The surface we are looking at today is a stretch of beta sheet, bordered by loops and by a helix that contributes two tyrosines. It is rich in aromatic and other nonpolar side chains, with a few charged ones among them, and it belongs to the UPF0225 protein CYQ88_06600 from Piscirickettsiaceae.

Here is the target: MSKLCPCGSKKTYSNCCEPFHLGQATAQTAEALMRSRYSAYVLENETYLLKTWAKTTRPGQIPFEKGLVWTKLRVIKTQKGQATDTEGKVWFKAYYQQADQKGVMSEKSFFIRDEQSQWVYVNGEVR

And here is the starting binder, a nanobody: ELQLVESGGGLVQAGGSLTVSCAASGRTSSIERQGWSRQAPGKERELVAVIRGDGSTNYADTVKGRFTISRDNAKNTLYLQMNSLKPEDTAMYYCAARYVGFSGDWYWGQGTQVTVSG

In silico complex, binder last:
């Protein structure tokens, strides 16, 4: 793919989130994980979303909503979630379009390290 | 916070009809999915009908052709029209909604009882 990565980094997909989705790299921060998971939602990559979801909160499947298209991601702030941290929070807005209507979803997402010390998504507060 | 309040339940004879309603208040924007579930005594909660943000609908096989889900966005109200009711439709009916988002959380009302006799 020569297209820009959906996460808004302005890098190509192959130079941004694709290595994470292919298992060739792992996210080093909670924000990097969150951006890679956003790209996975855009691309409907269920396997990646489930793999990066904490086992304690992981759903059985991701019911992607028909006709909903994610159009833009804006990270607002982070708290912890750096390479030396064991937990992190990321506040973001994700813009979408559905049935010719536009909307914005805000979420405060919580991340932790799993047993392999990899960042995983736990849950989020949607606003 | 989103609040969901069901109403319209009651006693009805087999073969009859009933409409239940769900009034939504609080933060009602950005709902991607709304629906009705039911739970009969001693049984697991069963999904009955869903309406999505784009207006598409799905029904459980047990109610197809008899039940119709609809909504009135101006009134923030979801409806379930139930026709040709059977005793096995007796249950507590719950309204549910889920926001557009990545958490997957559902919000539930407290339910309204529908009892079908005869």

Numbering runs sequentially along each chain, with no antibody scheme. A script chose the substitutions, always applying them to the best design so far. Every structure and outcome came from computational prediction, and none from the bench.

At the start, the binder's CDR3 lay against the target's aromatic patch, while CDR1 reached the target's C terminus and its loop residue E65. Try guessing each outcome as we go.

## Variant 1: R27D/F102I

R27D/F102I reversed a charge in CDR1 and removed a ring from CDR3. The binder's R27 had hydrogen-bonded to the backbone of target V126 and R127. Its F102 had sat in a pocket of target Y38, Y41, W70, F92, A94 and M105, with backbone hydrogen bonds to Y41 and E107.

Predicted affinity fell, and no reliable pose emerged. With two contact sites altered, we can't blame either alone.

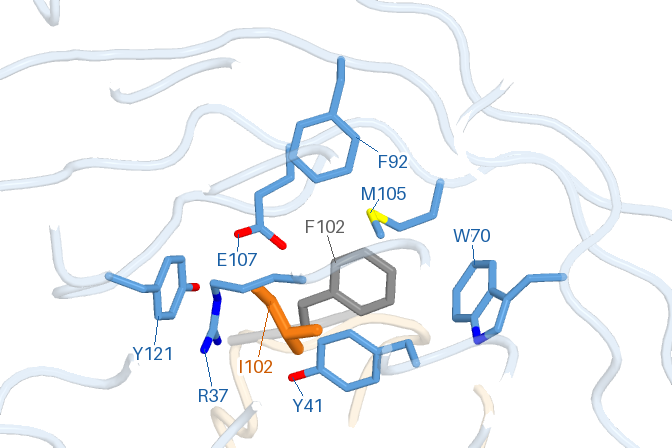
F102I near target Y41, W70 and F92, with the variant laid onto the earlier pose, the old side chain gray, the new one orange and target residues blue. In every panel, a dashed line is a polar contact in that particular model; the text goes by what most predictions agree on, which may be fewer bonds.

## Variant 2: S30L/R33W/F102I

Here F102I came with S30L/R33W. In CDR1, S30 had grazed target Y96 and V104, and R33 had formed a salt bridge with target E65.

The result was a predicted loss, with the binder's placement uncertain. Tryptophan cannot keep that salt bridge, and isoleucine may fill the pocket poorly, so either could have contributed.

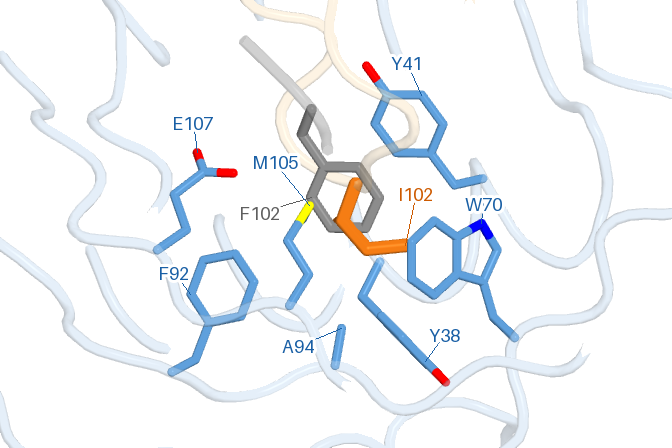
F102I among target Y38, Y41, W70 and F92.

## Variant 3: Y99W

Y99W enlarged a CDR3 aromatic that had rested against target V126.

This variant was expected to be a weaker binder. It had no dependable pose to inspect, but perhaps the larger ring did not fit, or the tyrosine had helped shape the loop.

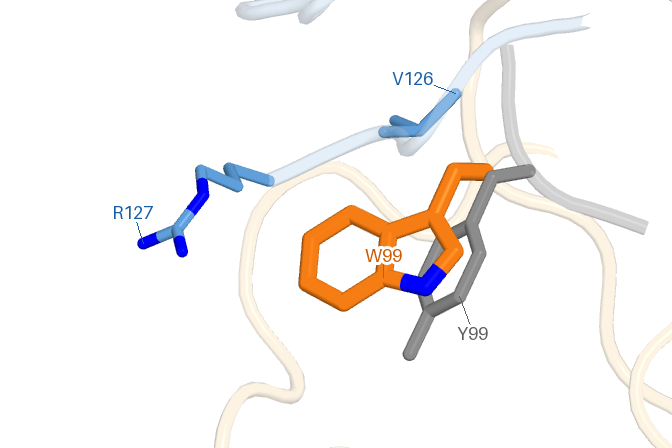
Y99W beside target V126 and R127.

## Variant 4: R27T/D54S/S103P

R27T/D54S/S103P touched all three CDRs. The binder's R27 had held the target's C-terminal backbone, D54 had brushed target K66, and S103 had lain against target G124.

Predicted affinity dropped, and the new contacts could not be established. Threonine lacks arginine's reach, while proline restricts the backbone and removes its amide hydrogen. Both are plausible causes.

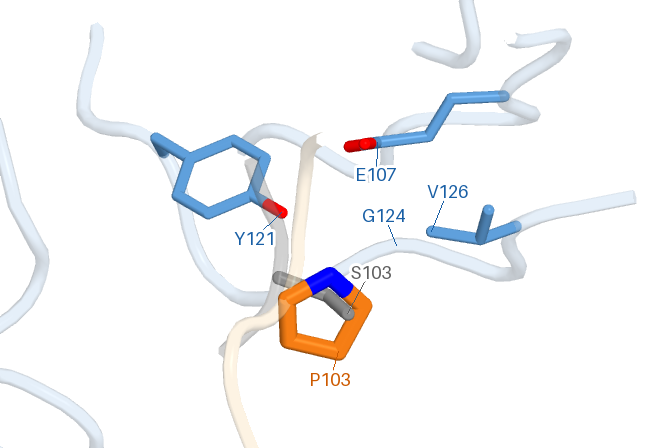
S103P, laid onto the earlier pose, near target E107, Y121 and G124.

## Variant 5: F102S

F102S, on its own, put a small polar side chain in place of the binder's ring in the aromatic pocket.

That brought a predicted loss, without a convincing bound arrangement. Serine presumably left the nonpolar walls of the pocket with little to rest against.

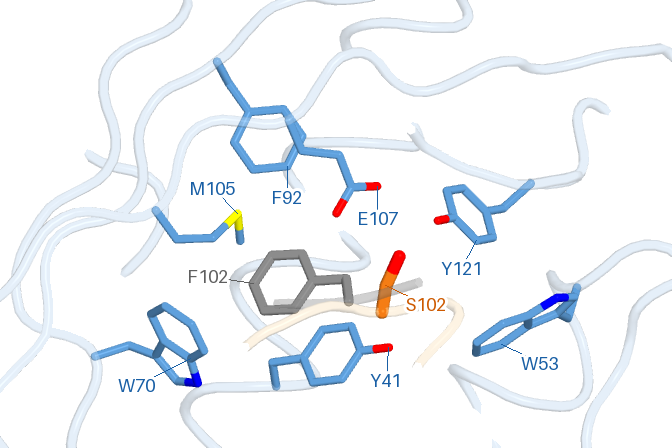
F102S, laid onto the earlier pose, with target Y41, W70, F92 and M105.

## Variant 6: G101M

One residue earlier, G101M added a long side chain where glycine had only skimmed target W70, M105 and E107.

Predicted affinity fell, and the pose was unresolved. Methionine may have been too bulky for a place where the loop ran so close to the target.

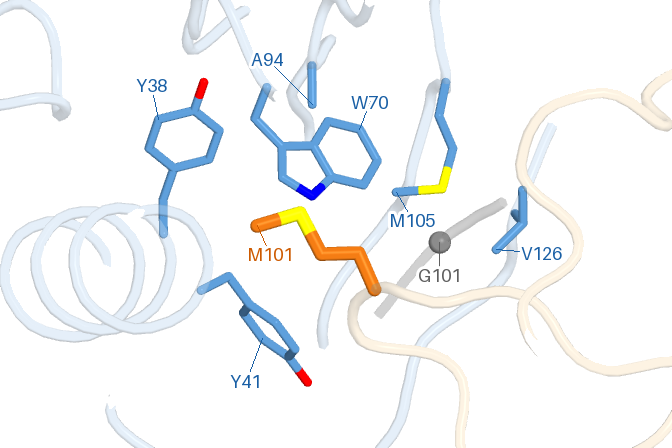
G101M near target Y38, W70, M105 and V126.

## Variant 7: E32H/F102L/S103Y

Before E32H/F102L/S103Y, the binder's E32 had sat near the like charge of target E65, F102 had filled the pocket, and S103 had met target G124.

The combination was expected to bind more weakly and could not be placed reliably. Any relief of charge repulsion may have been outweighed by losing the ring or by crowding from the new tyrosine.

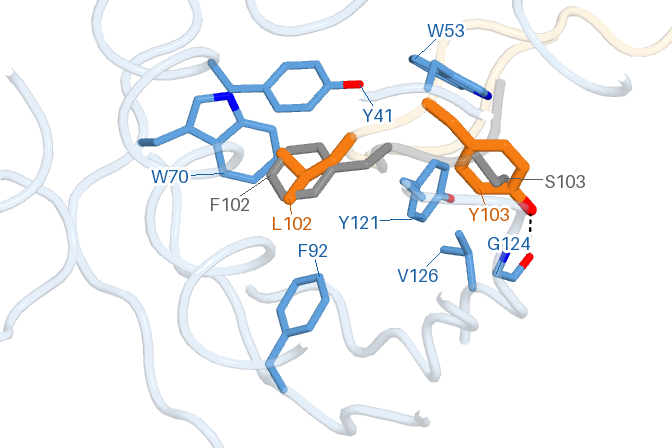
F102L/S103Y with target Y41, W70, F92 and G124.

## Variant 8: F102N

F102N offered the target's aromatic pocket an amide in place of the phenyl ring.

This was a predicted loss, with no trustworthy pose, so the starting nanobody remained the best design so far. As with serine, the likely problem was a smaller, polar group in a largely nonpolar site.

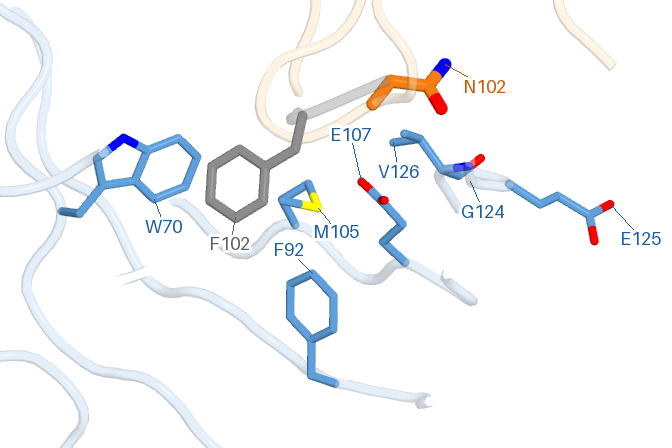
F102N, laid onto the earlier pose, near target W70, F92, M105 and E107.

## Variant 9: V100I/G101S

V100I/G101S modestly enlarged two CDR3 residues. V100 had nestled against target L68, W70 and Y96, while G101 had made only glancing contacts.

Predicted affinity rose, and both substitutions were carried forward. I100 lay against target W70 and Y96, and S101 met target V126. Elsewhere, the binder's S103 gained a backbone hydrogen bond to target E107, and its E32 came against target E65. The pair may have seated the loop more snugly, though we can't divide the credit.

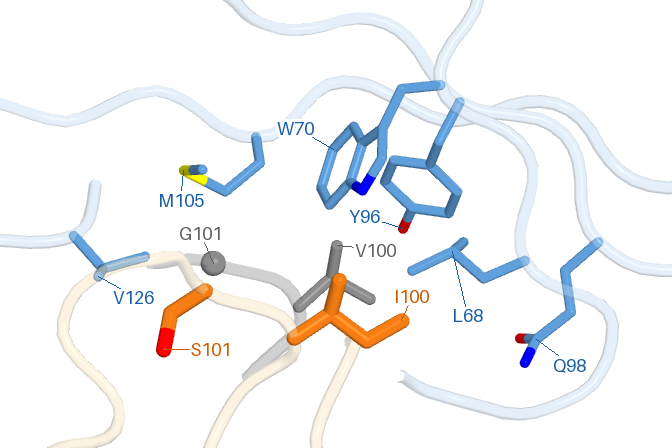
V100I/G101S with target L68, W70, Y96 and V126.

## Variant 10: S103N

S103N lengthened the binder residue that now touched target G124 and made a backbone hydrogen bond to target E107.

Against the new best design so far, this was a predicted loss. No clear pose was obtained, so the contacts offer no explanation.

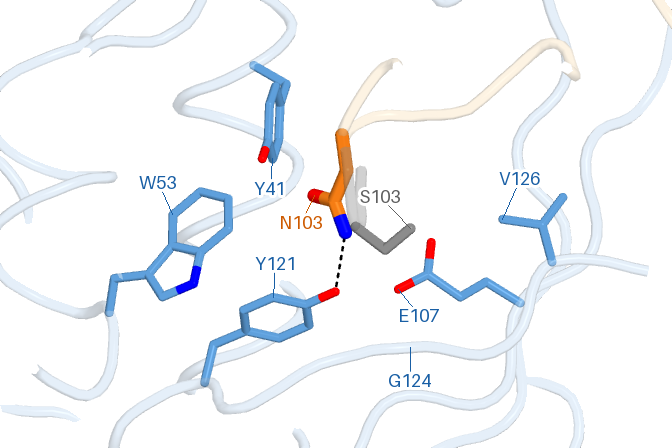
S103N near target E107, Y121 and G124.

## Variant 11: G53L/G104L

G53L/G104L replaced two glycines, one in CDR2 and one in CDR3. Neither had been in consistent contact with the target.

The variant was expected to be a stronger binder and became the best design so far. L53 reached target Q98, and L104 settled against target W53 and P63. Together, the leucines probably buried surface that the glycines had left uncovered.

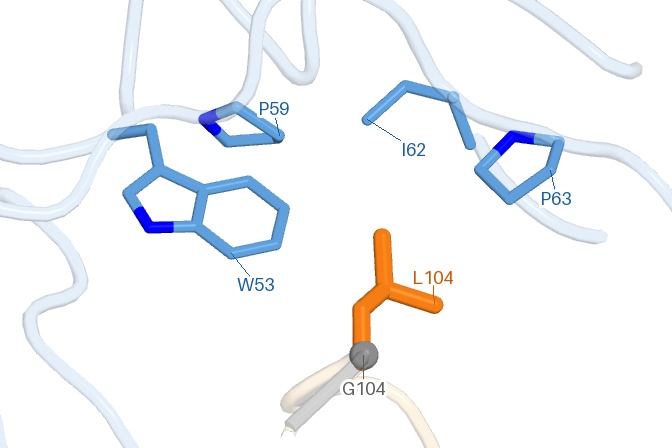
G104L beside target W53, P59, I62 and P63.

## Variant 12: Y99G/S101V

Y99G/S101V removed the binder's ring from target V126 and put a branched side chain where S101, by now, only lightly touched target M105, E107 and V126.

Predicted affinity fell sharply, leaving no credible pose. Glycine may have cost packing and loosened the loop, while valine may have crowded a tight position.

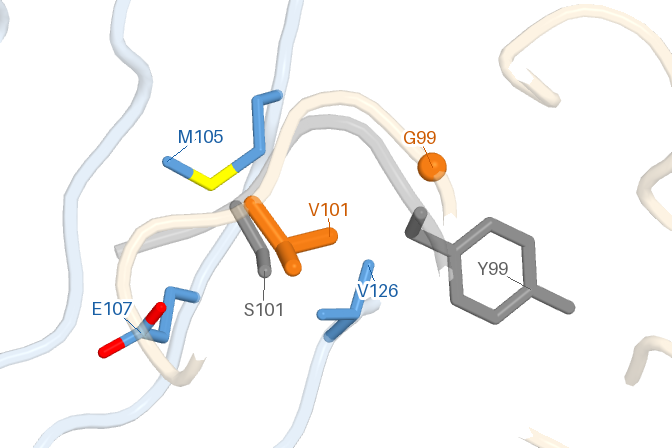
Y99G/S101V with target M105, E107 and V126.

## Variant 13: E32A

E32A removed the CDR1 carboxylate that had sat close to target E65.

This gave a predicted gain and was kept. A32 rested against target E65, as the binder's R33 and L53 now did too, and its S30 gained a hydrogen bond to target Y96. Because the substitution came alone, we can credit it directly. Most likely, removing the repulsion let the neighbouring loops draw closer.

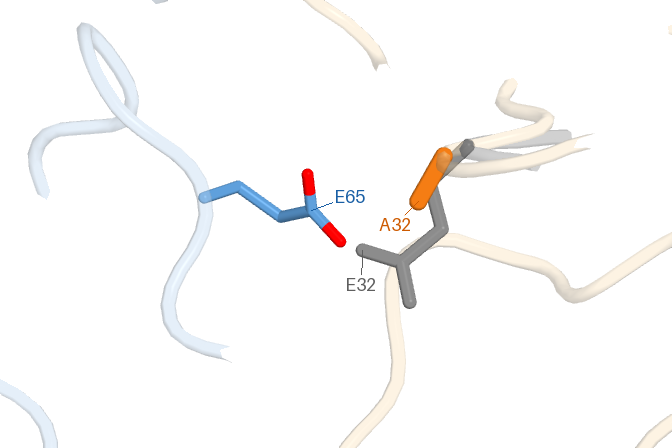
E32A next to target E65.

## Variant 14: I100T/D105R

I100T/D105R made one CDR3 residue polar and reversed the charge of another. I100 had contacted target L68, W70 and Y96, while D105 had scarcely reached target G124.

Predicted affinity fell. T100 kept W70 and Y96 but lost L68, and R105 found no lasting partner. The binder's L53 also lost target E65 and L68, although its L104 picked up target P59. Poorer nonpolar packing around L68 could explain this, but the charge reversal may have contributed.

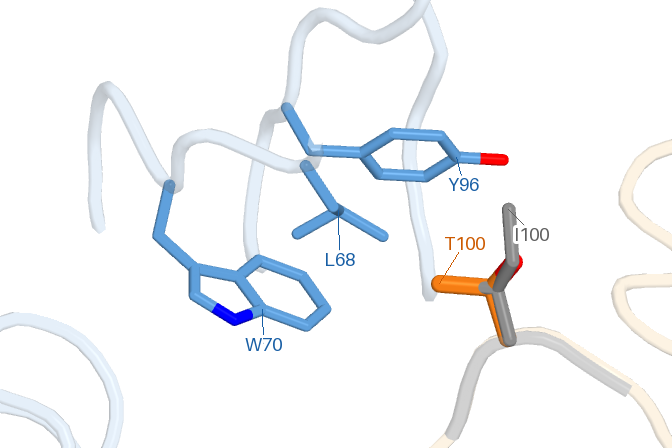
I100T against target L68, W70 and Y96.

## Variant 15: S103N

S103N returned, this time on a design carrying G53L/G104L and E32A. Here the serine had touched target G124 and made backbone hydrogen bonds to target E107 and Y121.

Predicted affinity was essentially unchanged, and the substitution was not kept. N103 retained the G124 contact and the E107 bond, lost the Y121 bond, and gained one to the backbone of G124, perhaps an even trade. Notice that the same substitution had been a predicted loss earlier, so its effect apparently depended on the surrounding design.

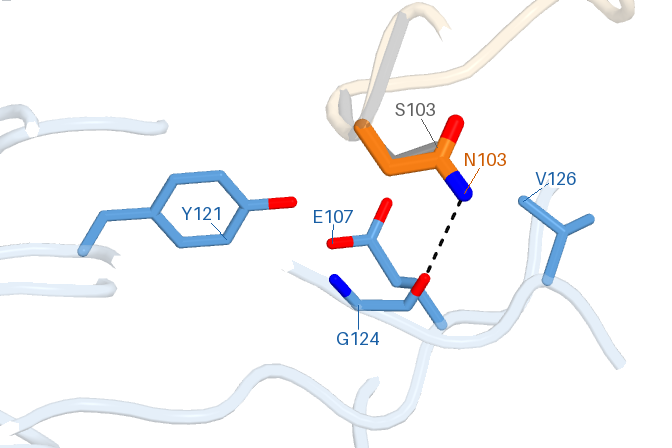
S103N with target E107, Y121, G124 and V126.

## Variant 16: S30L/R52K/S103N

Now S103N came with S30L/R52K. The binder's S30 had hydrogen-bonded to target Y96, R52 had just grazed target E65, and S103 had the contacts we just saw.

Predicted affinity rose, and all three were kept. L30 lay against target Y96 and M105, while K52 remained marginal. N103 bonded to the backbone of target G124 while keeping both the E107 and Y121 bonds. The binder also gained hydrogen bonds from R27 to the backbone of target R127, and from the backbone of L53 to target E65. The leucine's packing is an attractive explanation, but S30L was never tested alone.

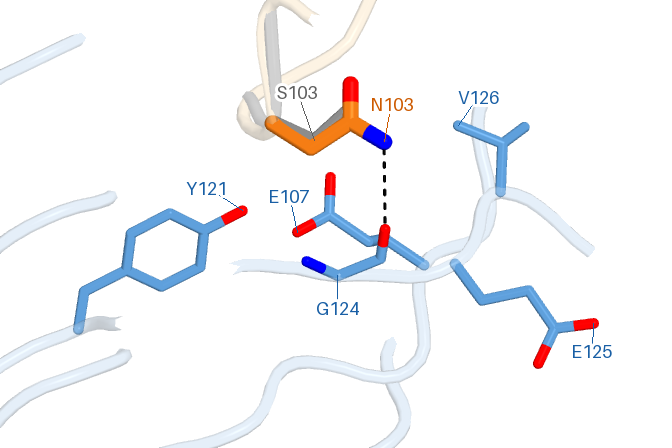
S103N among target E107, Y121, G124 and E125.

## The resulting design

That variant was the best overall, with a large predicted gain over the start. It carried S30L/E32A/R52K/G53L/V100I/G101S/S103N/G104L.

Here is its sequence: ELQLVESGGGLVQAGGSLTVSCAASGRTSLIARQGWSRQAPGKERELVAVIKLDGSTNYADTVKGRFTISRDNAKNTLYLQMNSLKPEDTAMYYCAARYISFNLDWYWGQGTQVTVSG

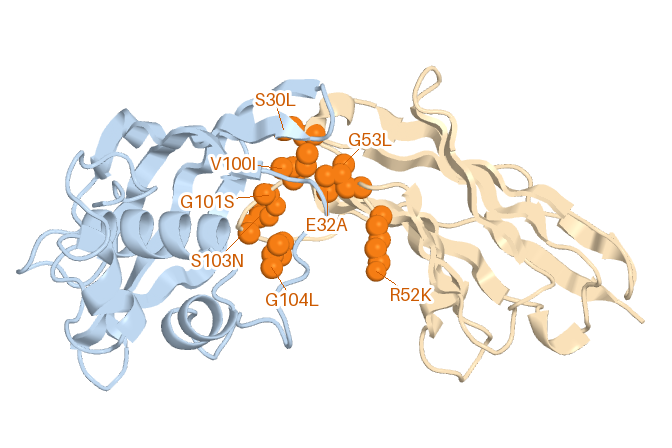
The whole final complex, with the target pale blue, the binder pale orange and side chains that differ from the start as orange spheres.

So what does this target want from a binder? At the centre, the predictions favored F102 in the aromatic pocket, Y99 against target V126, and a nonpolar I100 on target L68, W70 and Y96. Position 101 did best small, and 103 accepted serine or, in the later designs, asparagine, with its backbone bonded to target E107 and Y121.

Around that core, they favored designs with leucines at binder positions 30, 53 and 104, and a small neutral residue at 32. R27 stayed on the target's C-terminal backbone and R33 on target E65, though neither was changed alone.

As for what to avoid, every variant that replaced F102 or Y99 was a predicted loss. The predictions also argued against bulk at binder position 101 and a negative charge facing target E65.